# Mutating a nanobody against TFB5

The target is General transcription and DNA repair factor IIH subunit TFB5, from Linum.

Target sequence: MVGNASTEGVFIACDILMAQLIIHMNDLKAPSEKFIVRVLDEKHLFVLPDAAGMIRKAISKSRKQNSFQRPS

Starting nanobody, numbered sequentially along the chain: QVQLVESGGGLVQPGGSLRLSCAASGFTFSNYLMNWYRQVPGQGLEWVTSISSGGTAQYADSVKGRFTVSRDNPKSTVSLQMNSLKPEDTGVYYCMAVGVFSYDNYHWGQGTQVTVSS

The predicted pose of the binder on its target:
Amino acid sequence: MVGNASTEGVFIACDILMAQLIIHMNDLKAPSEKFIVRVLDEKHLFVLPDAAGMIRKAISKSRKQNSFQRPS
Amino acid sequence: QVQLVESGGGLVQPGGSLRLSCAASGFTFSNYLMNWYRQVPGQGLEWVTSISSGGTAQYADSVKGRFTVSRDNPKSTVSLQMNSLKPEDTGVYYCMAVGVFSYDNYHWGQGTQVTVSS
């Protein structure tokens, strides 16, 4: 397993639920495909550069769809 | 078919404890971020906690230090241990599952009532 070992990356700031979704996505990746270098806190992540674009797009889509409907 | 079934609610005195459970079926449980929400009387729906597939948990400030979420992926269950309960915690607690990067792919349970009253 190749661990997180990089001096380069991209800072991502998002709300707690989005950060949890990104962490969840990383959890589902194979060890060689992990993309989170460091979880800085509940709203801040440091990720490999190759993942930053995908993550920013996901955050933008999440903001557009910004609520869950409660069961009737 | 997809089901989320909550249990463990009830009436408890302030300072008491309850443990909620949510049994999931009909989907690949480990692929979903699991959440607890609550509906407090007179207020909107409030996010309480979440737990990722790998066990990373986060909590709302109002419950941090008192509530603990856990999940058992092989058994398709998520649990919420609620300690030091306050009247403000009274509400209907819902289990909720969210797919990766898709707020359209989510499922709610039916809810379980928690009442904290002396």

All structures and effects described here are computed predictions, and none has been measured.

Candidate 1. S52T+S53A alters CDR2, where Ser52 rests on target His24 and hydrogen-bonds to Asp27, while Ser53 makes a backbone hydrogen bond to His24. The pair is predicted to stabilize the complex greatly and becomes the parent sequence. These contacts survive, and Thr52 also packs against target Gln20 and Ile23. Threonine plausibly fills space with its methyl group while keeping a hydroxyl for Asp27, although Ala53 may share the credit.

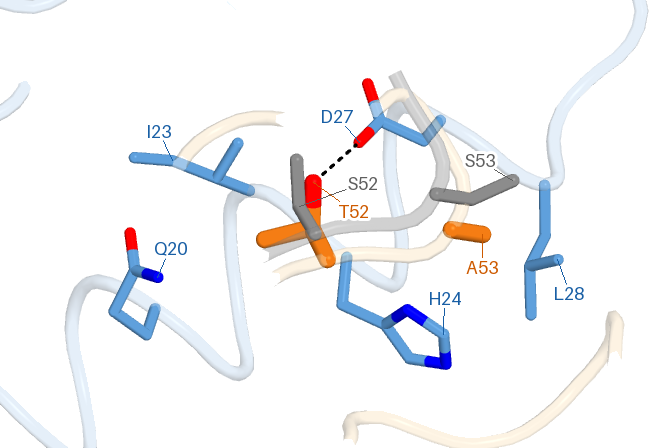
S52T+S53A beside target Gln20, Ile23, His24 and Asp27, with old side chains gray, new ones orange and target residues blue. Only one of the repeated predictions is pictured each time, with dashes for its possible hydrogen bonds; the discussion ignores those that don't recur across predictions.

Candidate 2. Q58P+Y106H replaces Gln58 in CDR2, which lies against target Ile16, Gln20 and Glu42, and Tyr106 in CDR3, which meets target Gln65. The resulting binder is expected to grip more firmly, and both mutations are kept. Pro58 retains the same partners and His106 contacts target Phe68, although binder Ser50 loses a backbone hydrogen bond to Gln20. Proline may help by stiffening the backbone, but its contribution is not isolated.

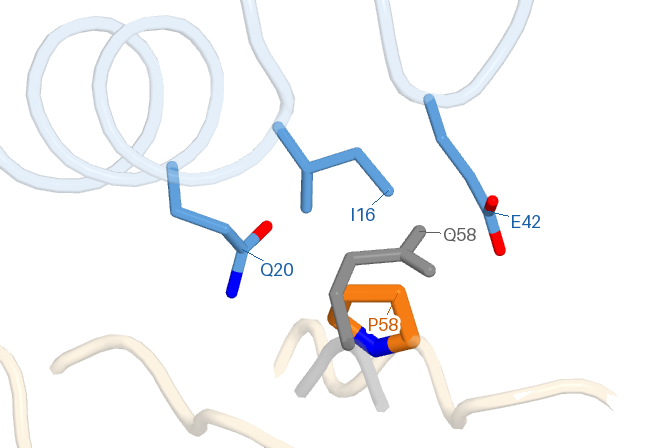
Q58P with target Ile16, Gln20 and Glu42.

Candidate 3. L33F+P58A changes Leu33 in CDR1, seated on target Gln20 and Leu21, and Pro58, seated on target Ile16, Gln20 and Glu42. Placed in the parent sequence, the pair shifts predicted binding very unfavorably and is discarded. No reliable binding geometry emerges. The aromatic ring may crowd the target helix, or alanine may sacrifice the packing and rigidity of proline.

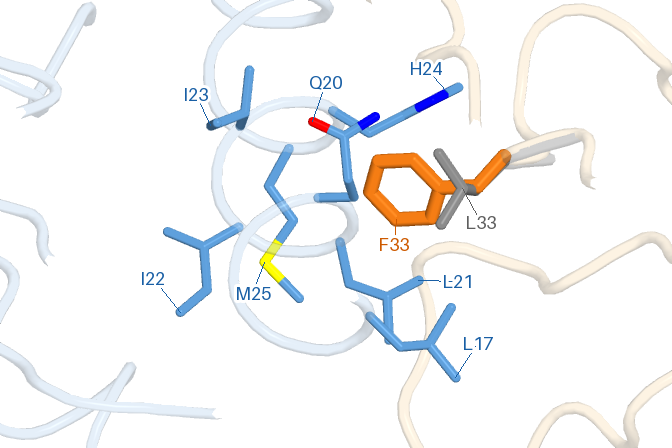
L33F overlaid on the parent pose, near target Leu17, Gln20, Leu21 and His24.

Candidate 4. N31K+Y32D puts charges into CDR1, where Asn31 grazes target His24 and Leu28 and Tyr32 grazes His24. The computed effect on binding is strongly unfavorable, so the parent sequence stands. The binder cannot be placed with confidence, which such light contacts do not explain. One possibility is that Tyr32 supports the shape of the loop.

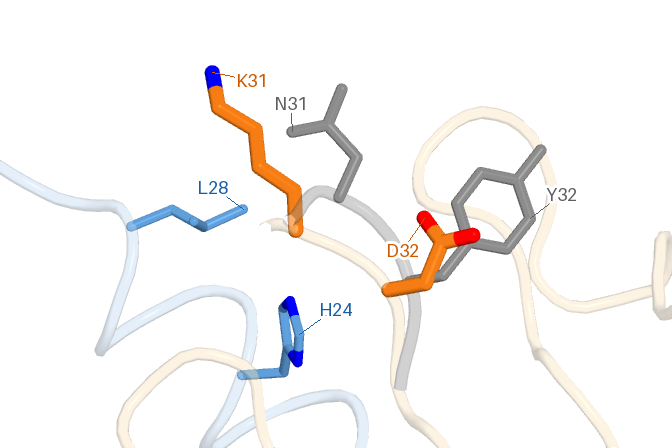
N31K+Y32D overlaid on the parent pose, near target His24 and Leu28.

Candidate 5. S30A+T52I removes two hydroxyls. Ser30 in CDR1 only brushes target His24 and Leu28, whereas Thr52 packs on target Gln20, Ile23 and His24 and hydrogen-bonds to Asp27. Predicted binding drops, and the pair is set aside. Ala30 gains a backbone hydrogen bond to His24, but Ile52 merely leans on His24 and Asp27, and binder Ser50 and Thr56 lose their hydrogen bonds to Gln20. New packing elsewhere apparently cannot compensate, suggesting that position 52 needs its polar group.

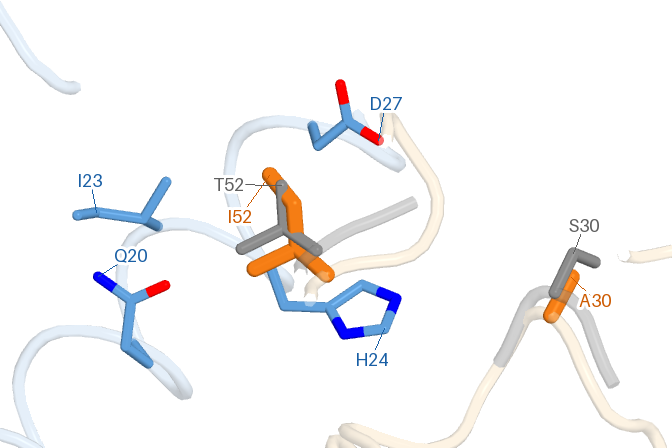
S30A+T52I with target Gln20, Ile23, His24 and Asp27.

Candidate 6. L33I+Y59R exchanges Leu33, on target Gln20 and Leu21, for its isomer and adds a positive charge at Tyr59, a CDR2 residue that skims target Glu42. Should these mutations be adopted, the target is expected to be held more weakly, so neither is retained. Ile33 contacts Leu21 and His24 instead, while Arg59 stays marginal and forms no salt bridge. Branching closer to the backbone may fit this helix less well.

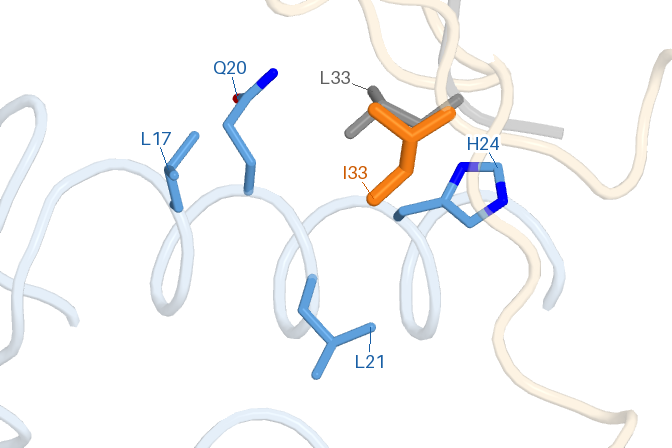
L33I with target Leu17, Gln20, Leu21 and His24.

Candidate 7. G54P+V100D replaces Gly54 in CDR2, whose backbone hydrogen-bonds to target Asp27, and Val100 in CDR3, which sits on target Leu21 and His24. The modelled complex is severely destabilized, and the pair is rejected. Both Pro54 and Thr52 lack the hydrogen bond to Asp27, Asp100 hardly reaches target Leu21 and Met25, and binder Phe101 finds new partners. Both mutations could contribute: proline has no amide hydrogen to donate, and a carboxylate suits a hydrophobic patch poorly.

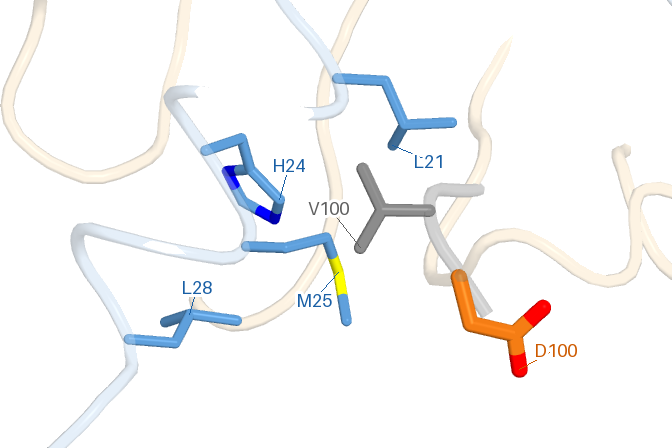
V100D with target Leu21, His24, Met25 and Leu28.

Candidate 8. I51L+F101S alters Ile51 in CDR2, in slight contact with target Gln20, and Phe101 in CDR3, which rests on target Leu28. This binder is predicted to grip far less firmly and is not pursued. It docks differently, with neither new residue in sustained contact. Losing the aromatic ring may remove a hydrophobic anchor, though Leu51 could also disturb CDR2.

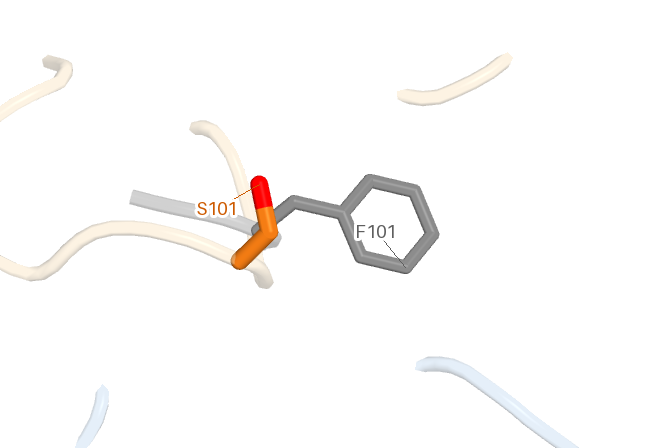
F101S with the parent binder overlaid on the new pose and no target residue close enough to draw.

Candidate 9. L33F+G54Q enlarges Leu33, on target Gln20 and Leu21, and Gly54, whose backbone bonds to target Asp27. In the parent sequence, these mutations shift computed binding sharply for the worse and are dropped. The modelling settles on no dependable arrangement. A second loss involving Phe33 points toward crowding, although glutamine may also strain a turn suited to glycine.

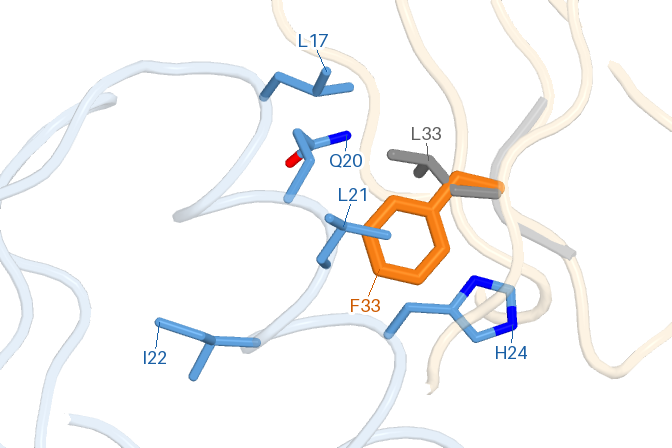
L33F overlaid on the parent pose, near target Leu17, Gln20, Leu21 and His24.

Candidate 10. L33G+F101Y strips away the side chain that meets target Gln20 and Leu21 and adds a hydroxyl to the ring that meets target Leu28. The predicted effect is highly unfavorable, and the parent sequence remains. The position of the binder becomes uncertain. A gap left at residue 33 seems the likelier cause, but tyrosine is not tested alone.

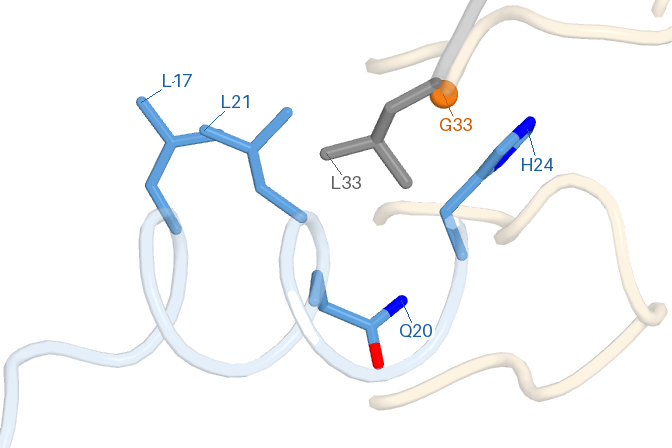
L33G overlaid on the parent pose, near target Leu17, Gln20, Leu21 and His24.

Candidate 11. G99N+Y103W+H106Y changes three CDR3 residues: Gly99 has no lasting target contact, Tyr103 lies against target Lys61, and His106 against target Phe68. Predicted binding rises, and all three enter the parent sequence. Trp103 packs among target Met18, Leu21, Ile22, Ala58 and Ser62, while Tyr106 keeps Phe68 and Asn99 remains unengaged. The broad indole plausibly covers this mostly hydrophobic site better, although the gain belongs to the three together.

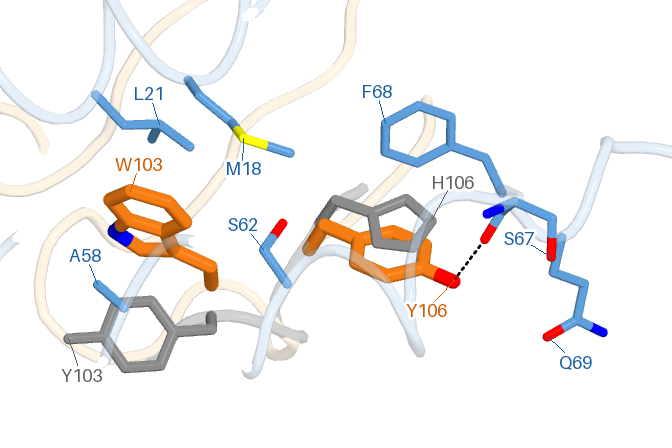
Y103W+H106Y with target Met18, Leu21, Ala58, Ser62 and Phe68.

Candidate 12. Y59W+D104Q modifies two peripheral residues, Tyr59 near target Glu42 and Asp104 of CDR3 near target Gln65. With these mutations, the target is expected to be held about equally tightly, and the parent sequence is kept. Trp59 still only grazes Glu42, and Gln104 brushes target Lys61 and Gln65. Both probably bury too little surface to matter.

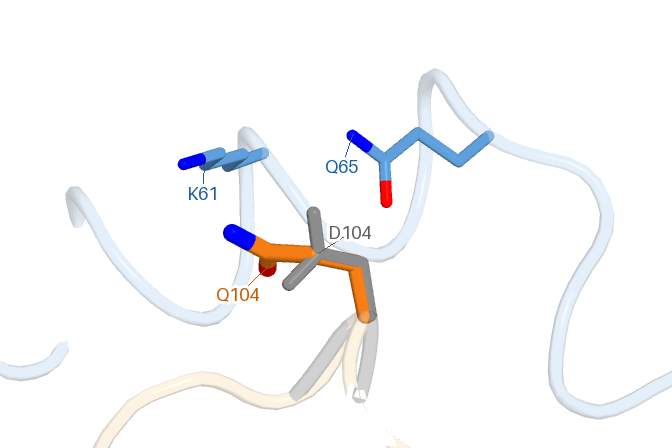
D104Q with target Lys61 and Gln65.

Candidate 13. P58I+V100T+Y106M affects three packing sites: Pro58 on target Ile16, Gln20 and Glu42, Val100 on target Leu21, His24 and Met25, and Tyr106 on target Phe68. The combination greatly destabilizes the computed complex and is abandoned. No trustworthy pose results, so the cause is unresolved. Lost rigidity, a hydroxyl in a nonpolar patch and a missing aromatic contact are all possible.

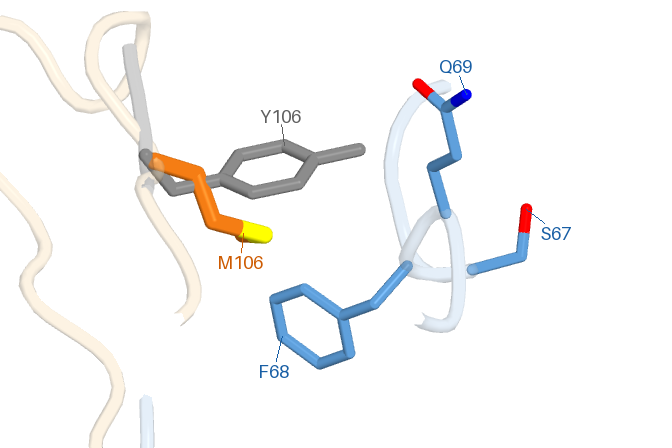
Y106M overlaid on the parent pose, near target Ser67, Phe68 and Gln69.

Candidate 14. Y32M+L33A+T56S replaces Tyr32, which skims target His24, Leu33, on target Gln20 and Leu21, and Thr56 of CDR2, which packs on target Ile23 and makes a backbone hydrogen bond to Gln20. The binder is predicted to grip much less firmly and is not carried forward. Its placement is unreliable. Shortening residues 33 and 56 may leave too little against the helix, consistent with the Gly33 result.

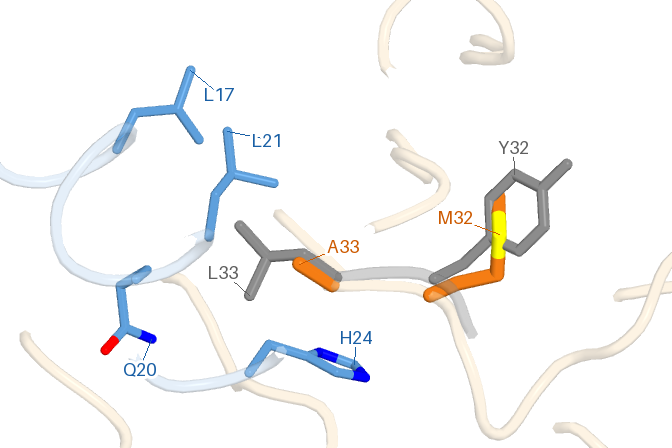
Y32M+L33A overlaid on the parent pose, near target Leu17, Gln20, Leu21 and His24.

Candidate 15. N31D+G55N changes Asn31, at the fringe of target His24 and Leu28, and Gly55 of CDR2, at the fringe of target Asp27. The pair leaves predicted binding about where it was and is not adopted. Asp31 keeps the same faint contacts, and Asn55 makes no steady ones. Position 31 thus appears to tolerate at least a negative charge.

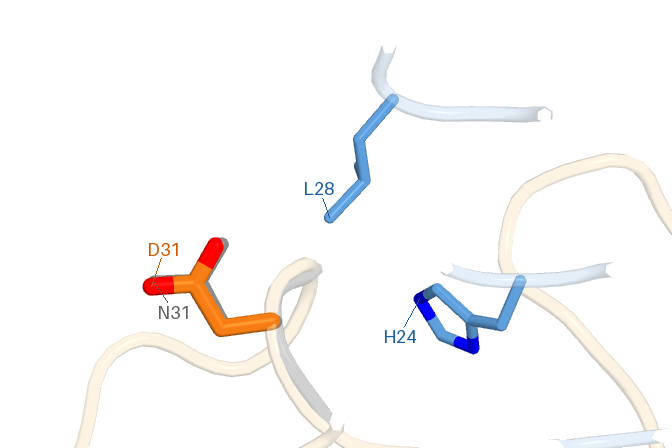
N31D with target His24 and Leu28.

Candidate 16. P58I+V100P replaces Pro58, on target Ile16, Gln20 and Glu42, and Val100, on target Leu21, His24 and Met25. The modelled effect on binding is strongly unfavorable, and the parent sequence stays. Ile58 loses Glu42, Pro100 loses His24, and the CDR1 backbone hydrogen bonds to His24 rearrange. Moving a proline from one loop to another may distort both.

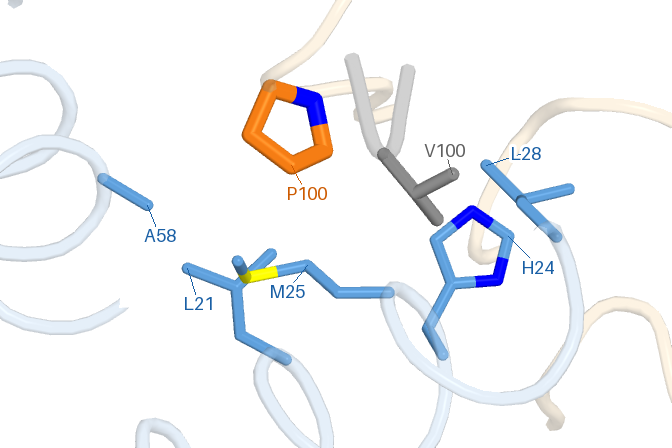
V100P with target Leu21, His24, Met25 and Leu28.

The best design is candidate 11, which carries S52T+S53A+Q58P+G99N+Y103W, with Tyr106 restored. It has a confidently modelled interface and is predicted to bind far better than the starting nanobody.

Final sequence: QVQLVESGGGLVQPGGSLRLSCAASGFTFSNYLMNWYRQVPGQGLEWVTSITAGGTAPYADSVKGRFTVSRDNPKSTVSLQMNSLKPEDTGVYYCMAVNVFSWDNYHWGQGTQVTVSS

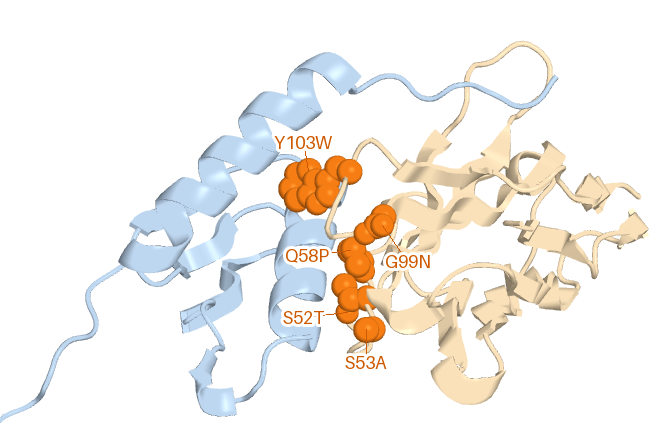
The final complex, with the target pale blue, the binder pale orange and side chains that differ from the start as orange spheres.

The predictions favor a binder that meets the target helix from Ile16 to Leu28 with both polar and hydrophobic groups. In CDR2, they favor a small hydroxyl-bearing Thr52 and a donating Gly54 backbone for target Asp27, Ser50 and Thr56 for target Gln20, and Pro58 over target Ile16. The backbones of binder Ser30 and Ala53 engage target His24.

The nonpolar face calls for Leu33 and Val100 around target Leu21, Phe101 on target Leu28, and a large aromatic Trp103 between target Met18 and Ala58. Binder Met96, Tyr106 and framework Trp108 gather around target Phe68, and framework Lys64 pairs with target Glu42.

The predictions disfavor larger, smaller or differently branched residues at binder position 33, polar residues or proline at 100, and replacement of Tyr32, Gly54, Pro58 or Phe101. Binder positions 31, 55, 59 and 104 accept some changes without evident gain. Because every candidate combines mutations, each single-position preference remains an inference.